The target was the Rieske iron-sulfur subunit of the cytochrome bc1 complex: MNARRRTVLAAGAAGAAALATGCGSSDGDGGGDATGTPPTSDGASPGAAGGVELARTADIPVGGGTVFKERKVVVTQPEEGEFKAFSAVCTHASCLVSTVSDGTINCPCHGSRYGITDAAVEAGPATRPLPAEQISVSGGAIRLT

The starting antibody Fv, with its heavy (H:) and light (L:) chains each numbered sequentially: VH: QVQLQESGPGLVKPSETLSLTCTVSGFSLGGKDWHWVRQAPGKGLEWLGVIQGLEYTYYNTPFTSRLTISVDTSKNQFSLKLSSVTAADTAVYYCARTYGKAFLHWGQGTLVTVSS VL: EIVLTQSPDFQSVTPKEKVTITCRASQSVGKNLHWYQQKPDQSPKLLIKHASTLESGIPSRFSGSGSGTDFTLTINSLEAEDAATYYCQQSQSDPWTFGQGTKLEIK

The predicted pose of the binder on its target:
Amino acid sequence: MNARRRTVLAAGAAGAAALATGCGSSDGDGGGDATGTPPTSDGASPGAAGGVELARTADIPVGGGTVFKERKVVVTQPEEGEFKAFSAVCTHASCLVSTVSDGTINCPCHGSRYGITDAAVEAGPATRPLPAEQISVSGGAIRLT
Amino acid sequence: QVQLQESGPGLVKPSETLSLTCTVSGFSLGGKDWHWVRQAPGKGLEWLGVIQGLEYTYYNTPFTSRLTISVDTSKNQFSLKLSSVTAADTAVYYCARTYGKAFLHWGQGTLVTVSS
Amino acid sequence: EIVLTQSPDFQSVTPKEKVTITCRASQSVGKNLHWYQQKPDQSPKLLIKHASTLESGIPSRFSGSGSGTDFTLTINSLEAEDAATYYCQQSQSDPWTFGQGTKLEIK
Repeated sequence: MNARRRTVLAAGAAGAAALATGCGSSDGDGGGDATGTPPTSDGASPGAAGGVELARTADIPVGGGTVFKERKVVVTQPEEGEFKAFSAVCTHASCLVSTVSDGTINCPCHGSRYGITDAAVEAGPATRPLPAEQISVSGGAIRLT
Repeated sequence: QVQLQESGPGLVKPSETLSLTCTVSGFSLGGKDWHWVRQAPGKGLEWLGVIQGLEYTYYNTPFTSRLTISVDTSKNQFSLKLSSVTAADTAVYYCARTYGKAFLHWGQGTLVTVSS
Repeated sequence: EIVLTQSPDFQSVTPKEKVTITCRASQSVGKNLHWYQQKPDQSPKLLIKHASTLESGIPSRFSGSGSGTDFTLTINSLEAEDAATYYCQQSQSDPWTFGQGTKLEIK
């Protein structure tokens, strides 16, 4: 029993809103400086600011999601450009969720399923949602914050 | 526009392996849940199992030691193998796909008879 | 495993009458209960999803209600084409299960 859930989410997942306005230029105003302390760098520097890069936005299916087992996080994209992140640790028995399909995040151990929008339980035996993880989205990168 | 079609032998000998393929048109397999359901003659529907996200399978309890569900994405197919069959495995076999966790799309069904 | 028990098993019905079929779950399934119609030699057809949501293309004489353990499928003003076997199915907990079926025949 080594997994645990994380509870926390400020609902205002402004990451999606920032993505929605992503018409801006790539760097002009510190797009890579998400109010963090990252140095500027040339080329495809992995994450310049504020967290560990988890994925590229292109890695997350629209209407679906991707499980990142090493980080124990699942990232979903309920609507195009809207990204959410949750703990991948099932709230029933601490198994890792395995897949995202047909609008749910699926736990393989006992069949719990969680909705991709808010990780609410859609099918038990789990009774509590997956805890939210904070992320930021910029420059096609998704970072844990 | 979505079509699922089962194919495979209609007659299987006892103790052998029943093998069926579901060919899917109109959708790619990814991001969806693909199920097998059967119905013995004159009986009700019995859920056999699912493959989720092309990788993870879950089988109904009586079948956990005998059933394999797999995918071949290059052919847009998913398959069922049921080993060590007996006459009790005689049934119409359906492949099915869920939408919102309800079975919206079904294949036409194929009768498999287990007999010497 | 969640057992679904339908009632009645069989009913002979008169056209234009109201028909009610029940499904009772051994444990709560919330709203994760779906209804199918199956005519002889045909695949099942989804009628109602999530207890009460009518599937696109299904006549409005069909309706569903209930949550938790007690569910009802209603056919208002039965038509001859509604002669079929009806199944409930739960998607709340693995393994997924079906009710035993309710066969409707026309008198």

All structures and binding effects described here were predicted by computation rather than measured.

The first design changed H:glycine 100 to leucine and L:serine 91 to aspartate. In a word, the predicted effect was neutral. In CDR-H3, leucine kept the backbone hydrogen bond to target Asp102. In CDR-L3, the aspartate gained a salt bridge to target Arg113, but the pose shifted and L:Asp94 and L:Trp96 released that arginine, suggesting an even trade. The starting antibody remained the baseline.

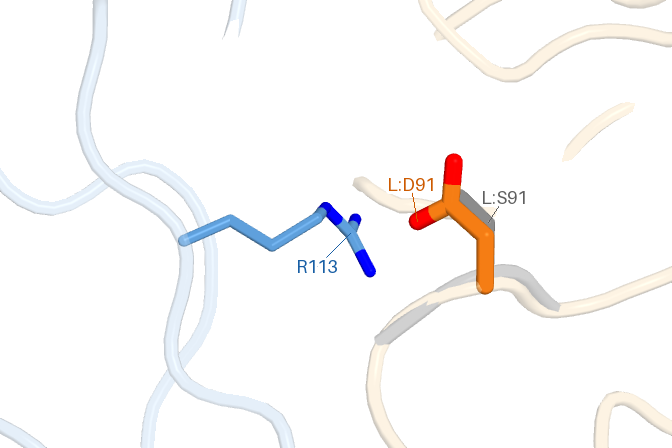
L:serine 91 to aspartate beside target Arg113, with the old side chain gray, the new one orange and the target blue. Only one of the repeated predictions is pictured each time, with dashes for its possible hydrogen bonds; the description keeps to bonds found in a majority of the models.

Introducing H:tyrosine 99 to glycine, H:lysine 101 to glycine and L:alanine 51 to valine sharply lowered predicted affinity. No reliable pose emerged. Of the original residues, only H:Lys101 in CDR-H3 had been closely engaged, lying against target Asp102, Thr104 and Arg113. Its loss was a likely cause, although the added glycines may also have loosened the loop.

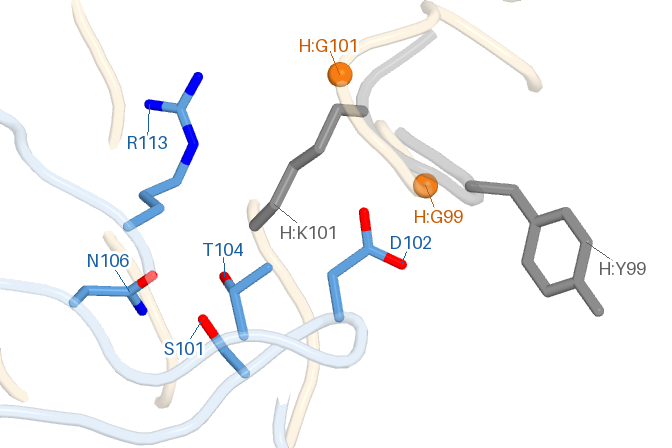
H:lysine 101 and H:tyrosine 99, each changed to glycine, near target Asp102, Thr104 and Arg113.

What H:glycine 31 to arginine did was greatly reduce predicted binding. This CDR-H1 glycine had shared a backbone hydrogen bond with target Asp102. The variant could not be placed with confidence, perhaps because a long, charged side chain was hard to accommodate there.

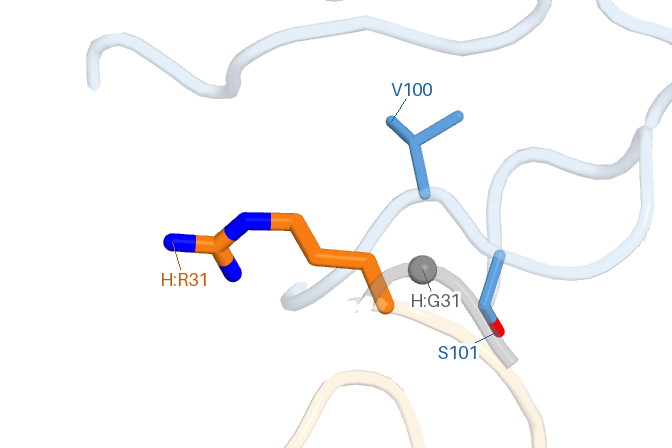
H:glycine 31 to arginine near target Val100 and Ser101.

The H:glutamine 52 to methionine variant was compared with the baseline, and its predicted binding was worse. Both side chains rested against target Asn106 from CDR-H2, but the pose moved and L:Ser91 lost its backbone hydrogen bond to target Arg113. The cost thus appeared to be indirect.

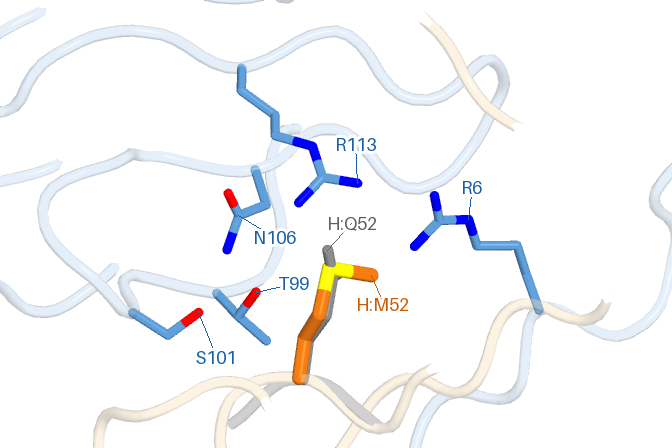
H:glutamine 52 to methionine near target Thr99, Ser101 and Asn106.

Changing H:aspartate 33 to asparagine and L:tryptophan 96 to alanine badly hurt predicted binding. The CDR-H1 aspartate had hydrogen-bonded to target Ser101, and the CDR-L3 tryptophan had lain against target Arg113. With both altered and no dependable pose, their effects could not be separated.

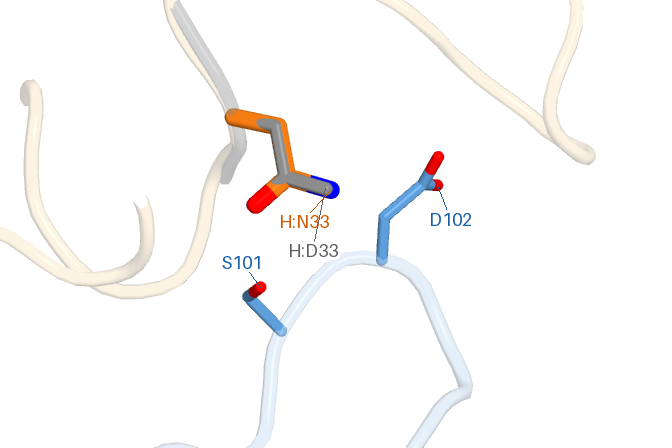
H:aspartate 33 to asparagine near target Ser101 and Asp102.

When H:glycine 31 to asparagine was introduced, predicted binding improved. The backbone bond to target Asp102 survived, so the position did not require glycine. In a shifted pose, L:Gln92 met target Ala123, while L:Asp94 and L:Trp96 left target Arg113. These exchanges did not clearly explain the gain, but the design became the baseline.

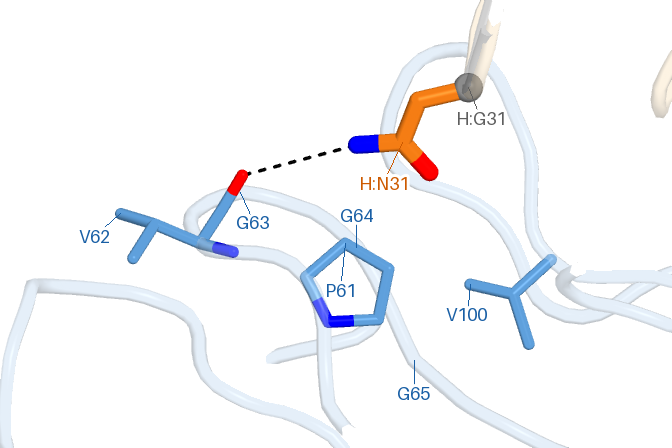
H:glycine 31 to asparagine near target Pro61 and Val100.

The predicted effect of L:asparagine 32 to serine with L:aspartate 94 to tyrosine was, in short, neutral. The shorter serine in CDR-L1 lost a hydrogen bond to the backbone of target Glu122. Tyrosine gave up a backbone bond to target Asn2 and only grazed target Met1 and Arg113. Renewed packing of H:Gln52 against target Asn106 may have compensated. Neither mutation was kept.

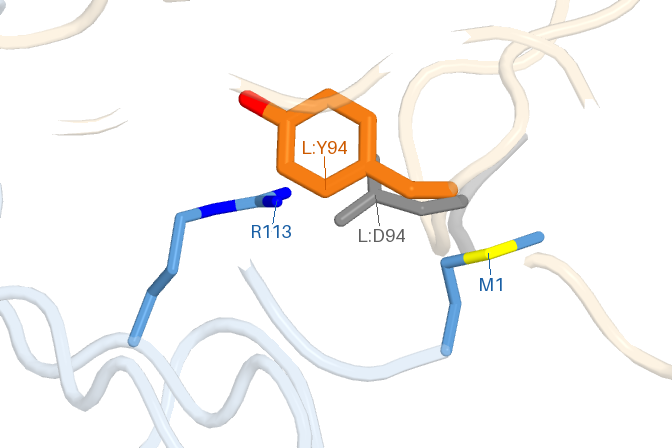
L:aspartate 94 to tyrosine near target Met1 and Arg113.

Introducing H:glutamine 52 to methionine into the baseline, which now carried H:Asn31, lowered predicted affinity steeply. Methionine settled against target Asn106, which glutamine had only brushed, and the pose changed. L:Asp94 and L:Trp96 regained target Arg113, but L:Ser91 lost its bond to it, H:Lys101 its bond to target Ser101, and L:Gln92 its contact with target Ala123. Closer local packing apparently did not repay those losses.

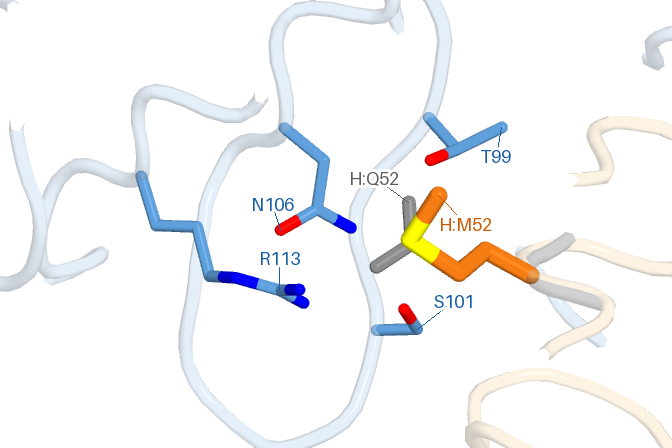
H:glutamine 52 to methionine among target Thr99, Ser101, Asn106 and Arg113.

The joint effect of H:tyrosine 56 to aspartate, H:tyrosine 99 to lysine and L:aspartate 94 to asparagine was to boost predicted binding. In CDR-H2, aspartate replaced ring packing against target Ser98 and Thr99 with hydrogen bonds, a natural pairing of carboxylate and hydroxyls. The neighboring H:Glu55 gained a backbone bond to target Thr7. H:Lys99 scarcely reached the target and L:Asn94 made no lasting contact, so H:Asp56 was the likeliest contributor, though unproven. All three entered the baseline.

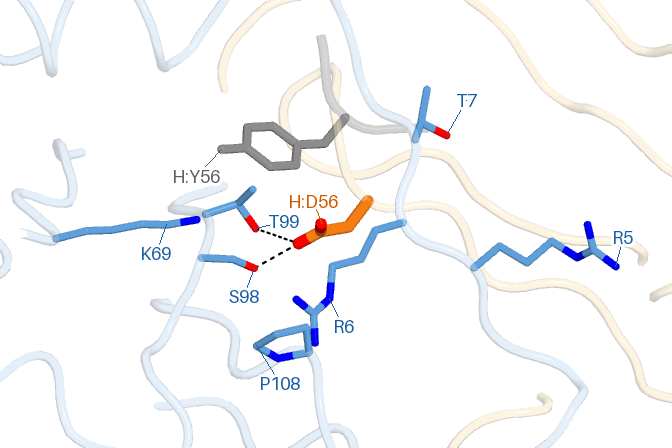
H:tyrosine 56 to aspartate near target Ser98, Thr99 and Pro108.

A design with H:glutamine 52 to alanine and H:lysine 101 to alanine was predicted to bind far worse than the baseline. It yielded no trustworthy pose. The glutamine had made only glancing contacts, whereas the lysine had spanned target Asp102, Thr104 and Arg113, again suggesting a need for bulk at that point in CDR-H3.

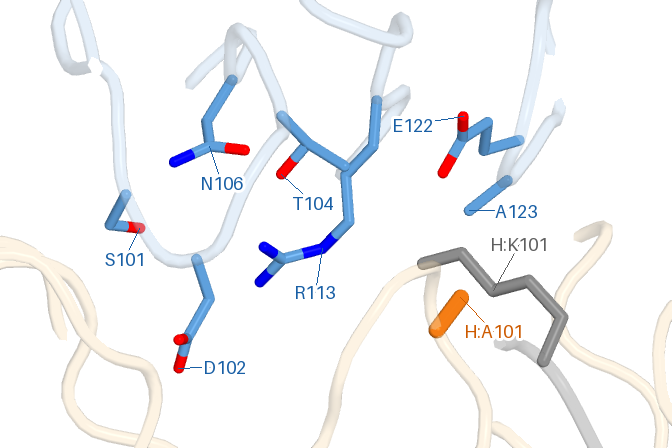
H:lysine 101 to alanine near target Asp102, Thr104 and Arg113.

Changing H:tyrosine 58 to leucine and H:lysine 101 to leucine helped predicted binding. H:Leu101 surrendered lysine's hydrogen bonds but nestled against target Arg113 and Glu122, and in the new pose H:Asp33 formed a salt bridge with that arginine. Removing a positive charge beside it while keeping bulk plausibly relieved repulsion. In CDR-H2, H:Leu58 exchanged packing against target Arg4 for faint contact with target Pro108 and Gly111. Neither mutation was tested alone, and both were carried forward.

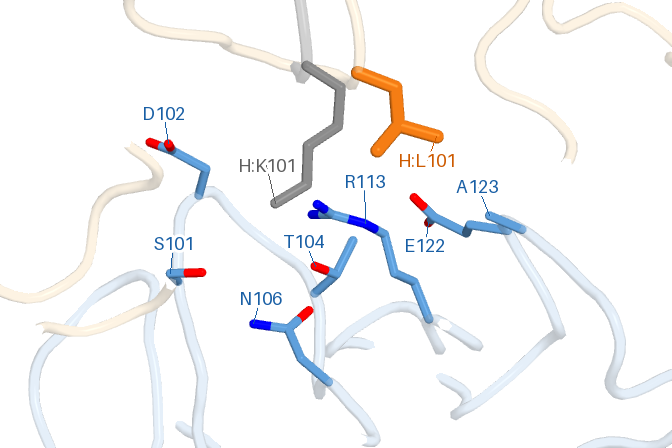
H:lysine 101 to leucine near target Thr104, Arg113 and Glu122.

When H:leucine 101 to isoleucine and L:asparagine 32 to threonine were introduced, predicted binding declined sharply. Isoleucine held target Arg113 but lost target Glu122, and threonine failed to keep asparagine's bond to that glutamate's backbone. Both beta-branched replacements seemed to fit this patch poorly, despite added packing by H:Leu58 and L:Trp96 elsewhere.

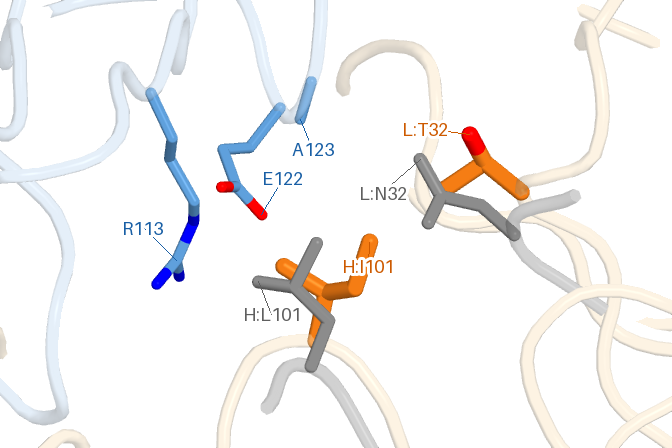
H:leucine 101 to isoleucine and L:asparagine 32 to threonine near target Arg113, Glu122 and Ala123.

What H:asparagine 31 to isoleucine and H:glutamate 55 to asparagine did together was greatly weaken predicted binding. Isoleucine lost the backbone bond to target Asp102, and the adjacent H:Lys32 also came away from that residue. In CDR-H2, the shorter asparagine no longer reached target Thr99. Either mutation could have been responsible.

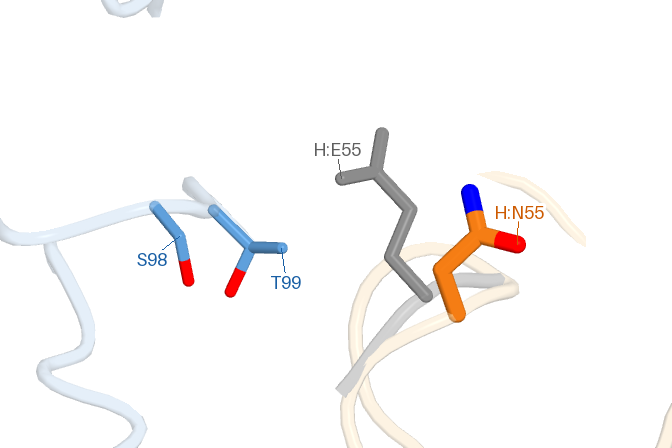
H:glutamate 55 to asparagine near target Ser98 and Thr99.

A design combining H:aspartate 33 to asparagine, H:leucine 101 to glycine and L:asparagine 94 to tyrosine was set against the baseline, and its computed binding was much worse. The neutral H:Asn33 kept its hydrogen bonds but lost the salt bridge to target Arg113, while glycine left that arginine almost untouched. New contact between the tyrosine and target Gly111 apparently could not make up the difference.

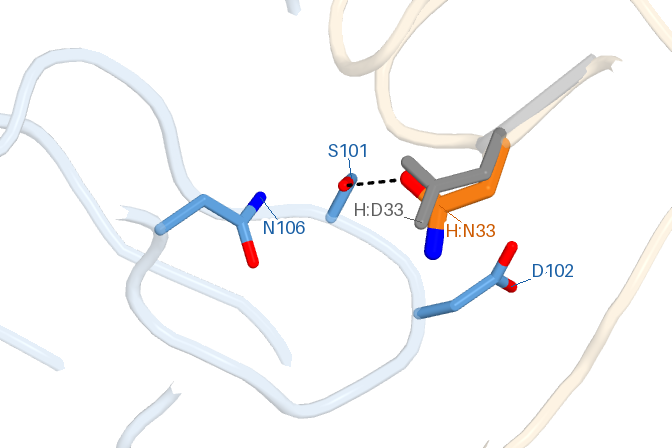
H:aspartate 33 to asparagine near target Ser101, Asp102 and Asn106.

Changing H:glutamine 52 to methionine and L:serine 93 to methionine helped predicted binding. H:Met52 preserved the packing against target Asn106. In CDR-L3, where serine had merely skimmed target Gly124, L:Met93 reached the nonpolar ring of target Pro125. As the pose adjusted, H:Asp56 bonded to target Thr99 and H:Gly100 to target Asp102, which H:Lys32 and H:Arg97 released. Since H:Met52 alone had twice been unfavorable, L:Met93 or the altered surroundings probably made the difference. Both mutations joined the baseline.

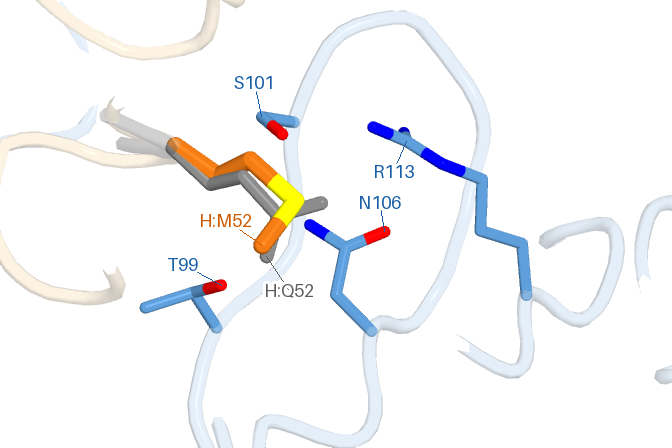
H:glutamine 52 to methionine beside target Ser101, Asn106 and Arg113.

For H:glycine 30 to alanine with H:glycine 100 to threonine, the prediction was, in a word, neutral. The CDR-H1 alanine made no stable contact, and threonine kept the bond to target Asp102, as leucine had earlier. That bond used the antibody's backbone, which probably explained the tolerance. The baseline was unchanged.

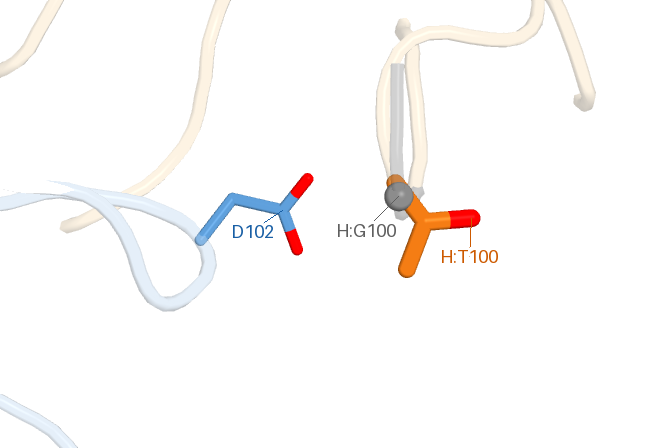
H:glycine 100 to threonine beside target Asp102.

When H:asparagine 31 to glycine and H:leucine 101 to glycine were introduced, predicted binding fell steeply. H:Gly31 kept the backbone bond to target Asp102 but lost contact with target Cys23. H:Gly101 lost target Arg113, and H:Gly100 its bond to target Asp102. The return of H:Lys32 and H:Arg97 to that aspartate did not appear to compensate.

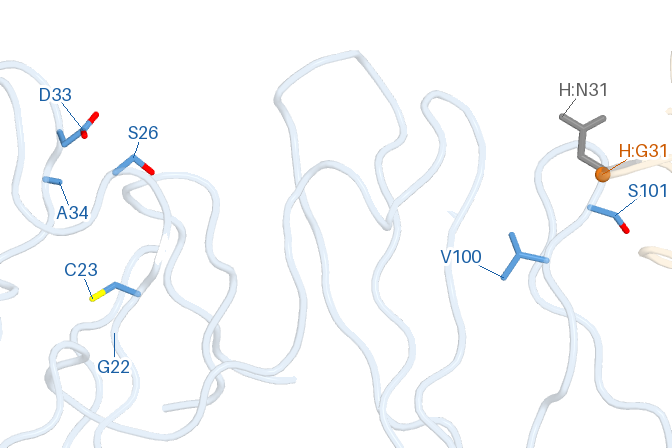
H:asparagine 31 to glycine near target Cys23, Val100 and Ser101.

The best design was therefore the one that added the two methionines to H:Asn31, H:Asp56, H:Leu58, H:Lys99, H:Leu101 and L:Asn94. It had a confidently modelled interface and was predicted to bind far better than the starting antibody: VH: QVQLQESGPGLVKPSETLSLTCTVSGFSLGNKDWHWVRQAPGKGLEWLGVIMGLEDTLYNTPFTSRLTISVDTSKNQFSLKLSSVTAADTAVYYCARTKGLAFLHWGQGTLVTVSS VL: EIVLTQSPDFQSVTPKEKVTITCRASQSVGKNLHWYQQKPDQSPKLLIKHASTLESGIPSRFSGSGSGTDFTLTINSLEAEDAATYYCQQSQMNPWTFGQGTKLEIK

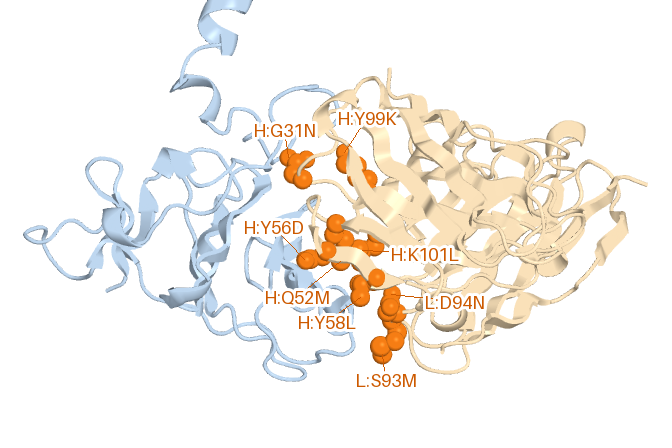
The final complex, with the target pale blue, the antibody pale orange and side chains that differ from the start as orange spheres.

The predictions favored a binder organized around target Asp102 and Arg113. The aspartate was held by backbone hydrogen bonds from H:Asn31 and H:Gly100, and the latter position also tolerated leucine or threonine. The arginine was best served by a negative charge at H:Asp33 and uncharged bulk at H:Leu101. Around this center, the favored design matched target Ser98 and Thr99 with the carboxylate of H:Asp56, target Asp27 with the positive H:Lys99, and the backbone of target Glu122 with the amide of L:Asn32. Long, flexible side chains supplied packing: H:Glu55 against target Thr99, H:Met52 against target Asn106 and L:Met93 against target Pro125.

The predictions disfavored glycine, alanine or isoleucine at H:101, asparagine at H:33, and arginine or isoleucine at H:31, although of these only the arginine was tested alone. Methionine at H:52 was unfavorable as a lone mutation in earlier baselines, so its apparent fit could be judged only alongside the rest of the interface.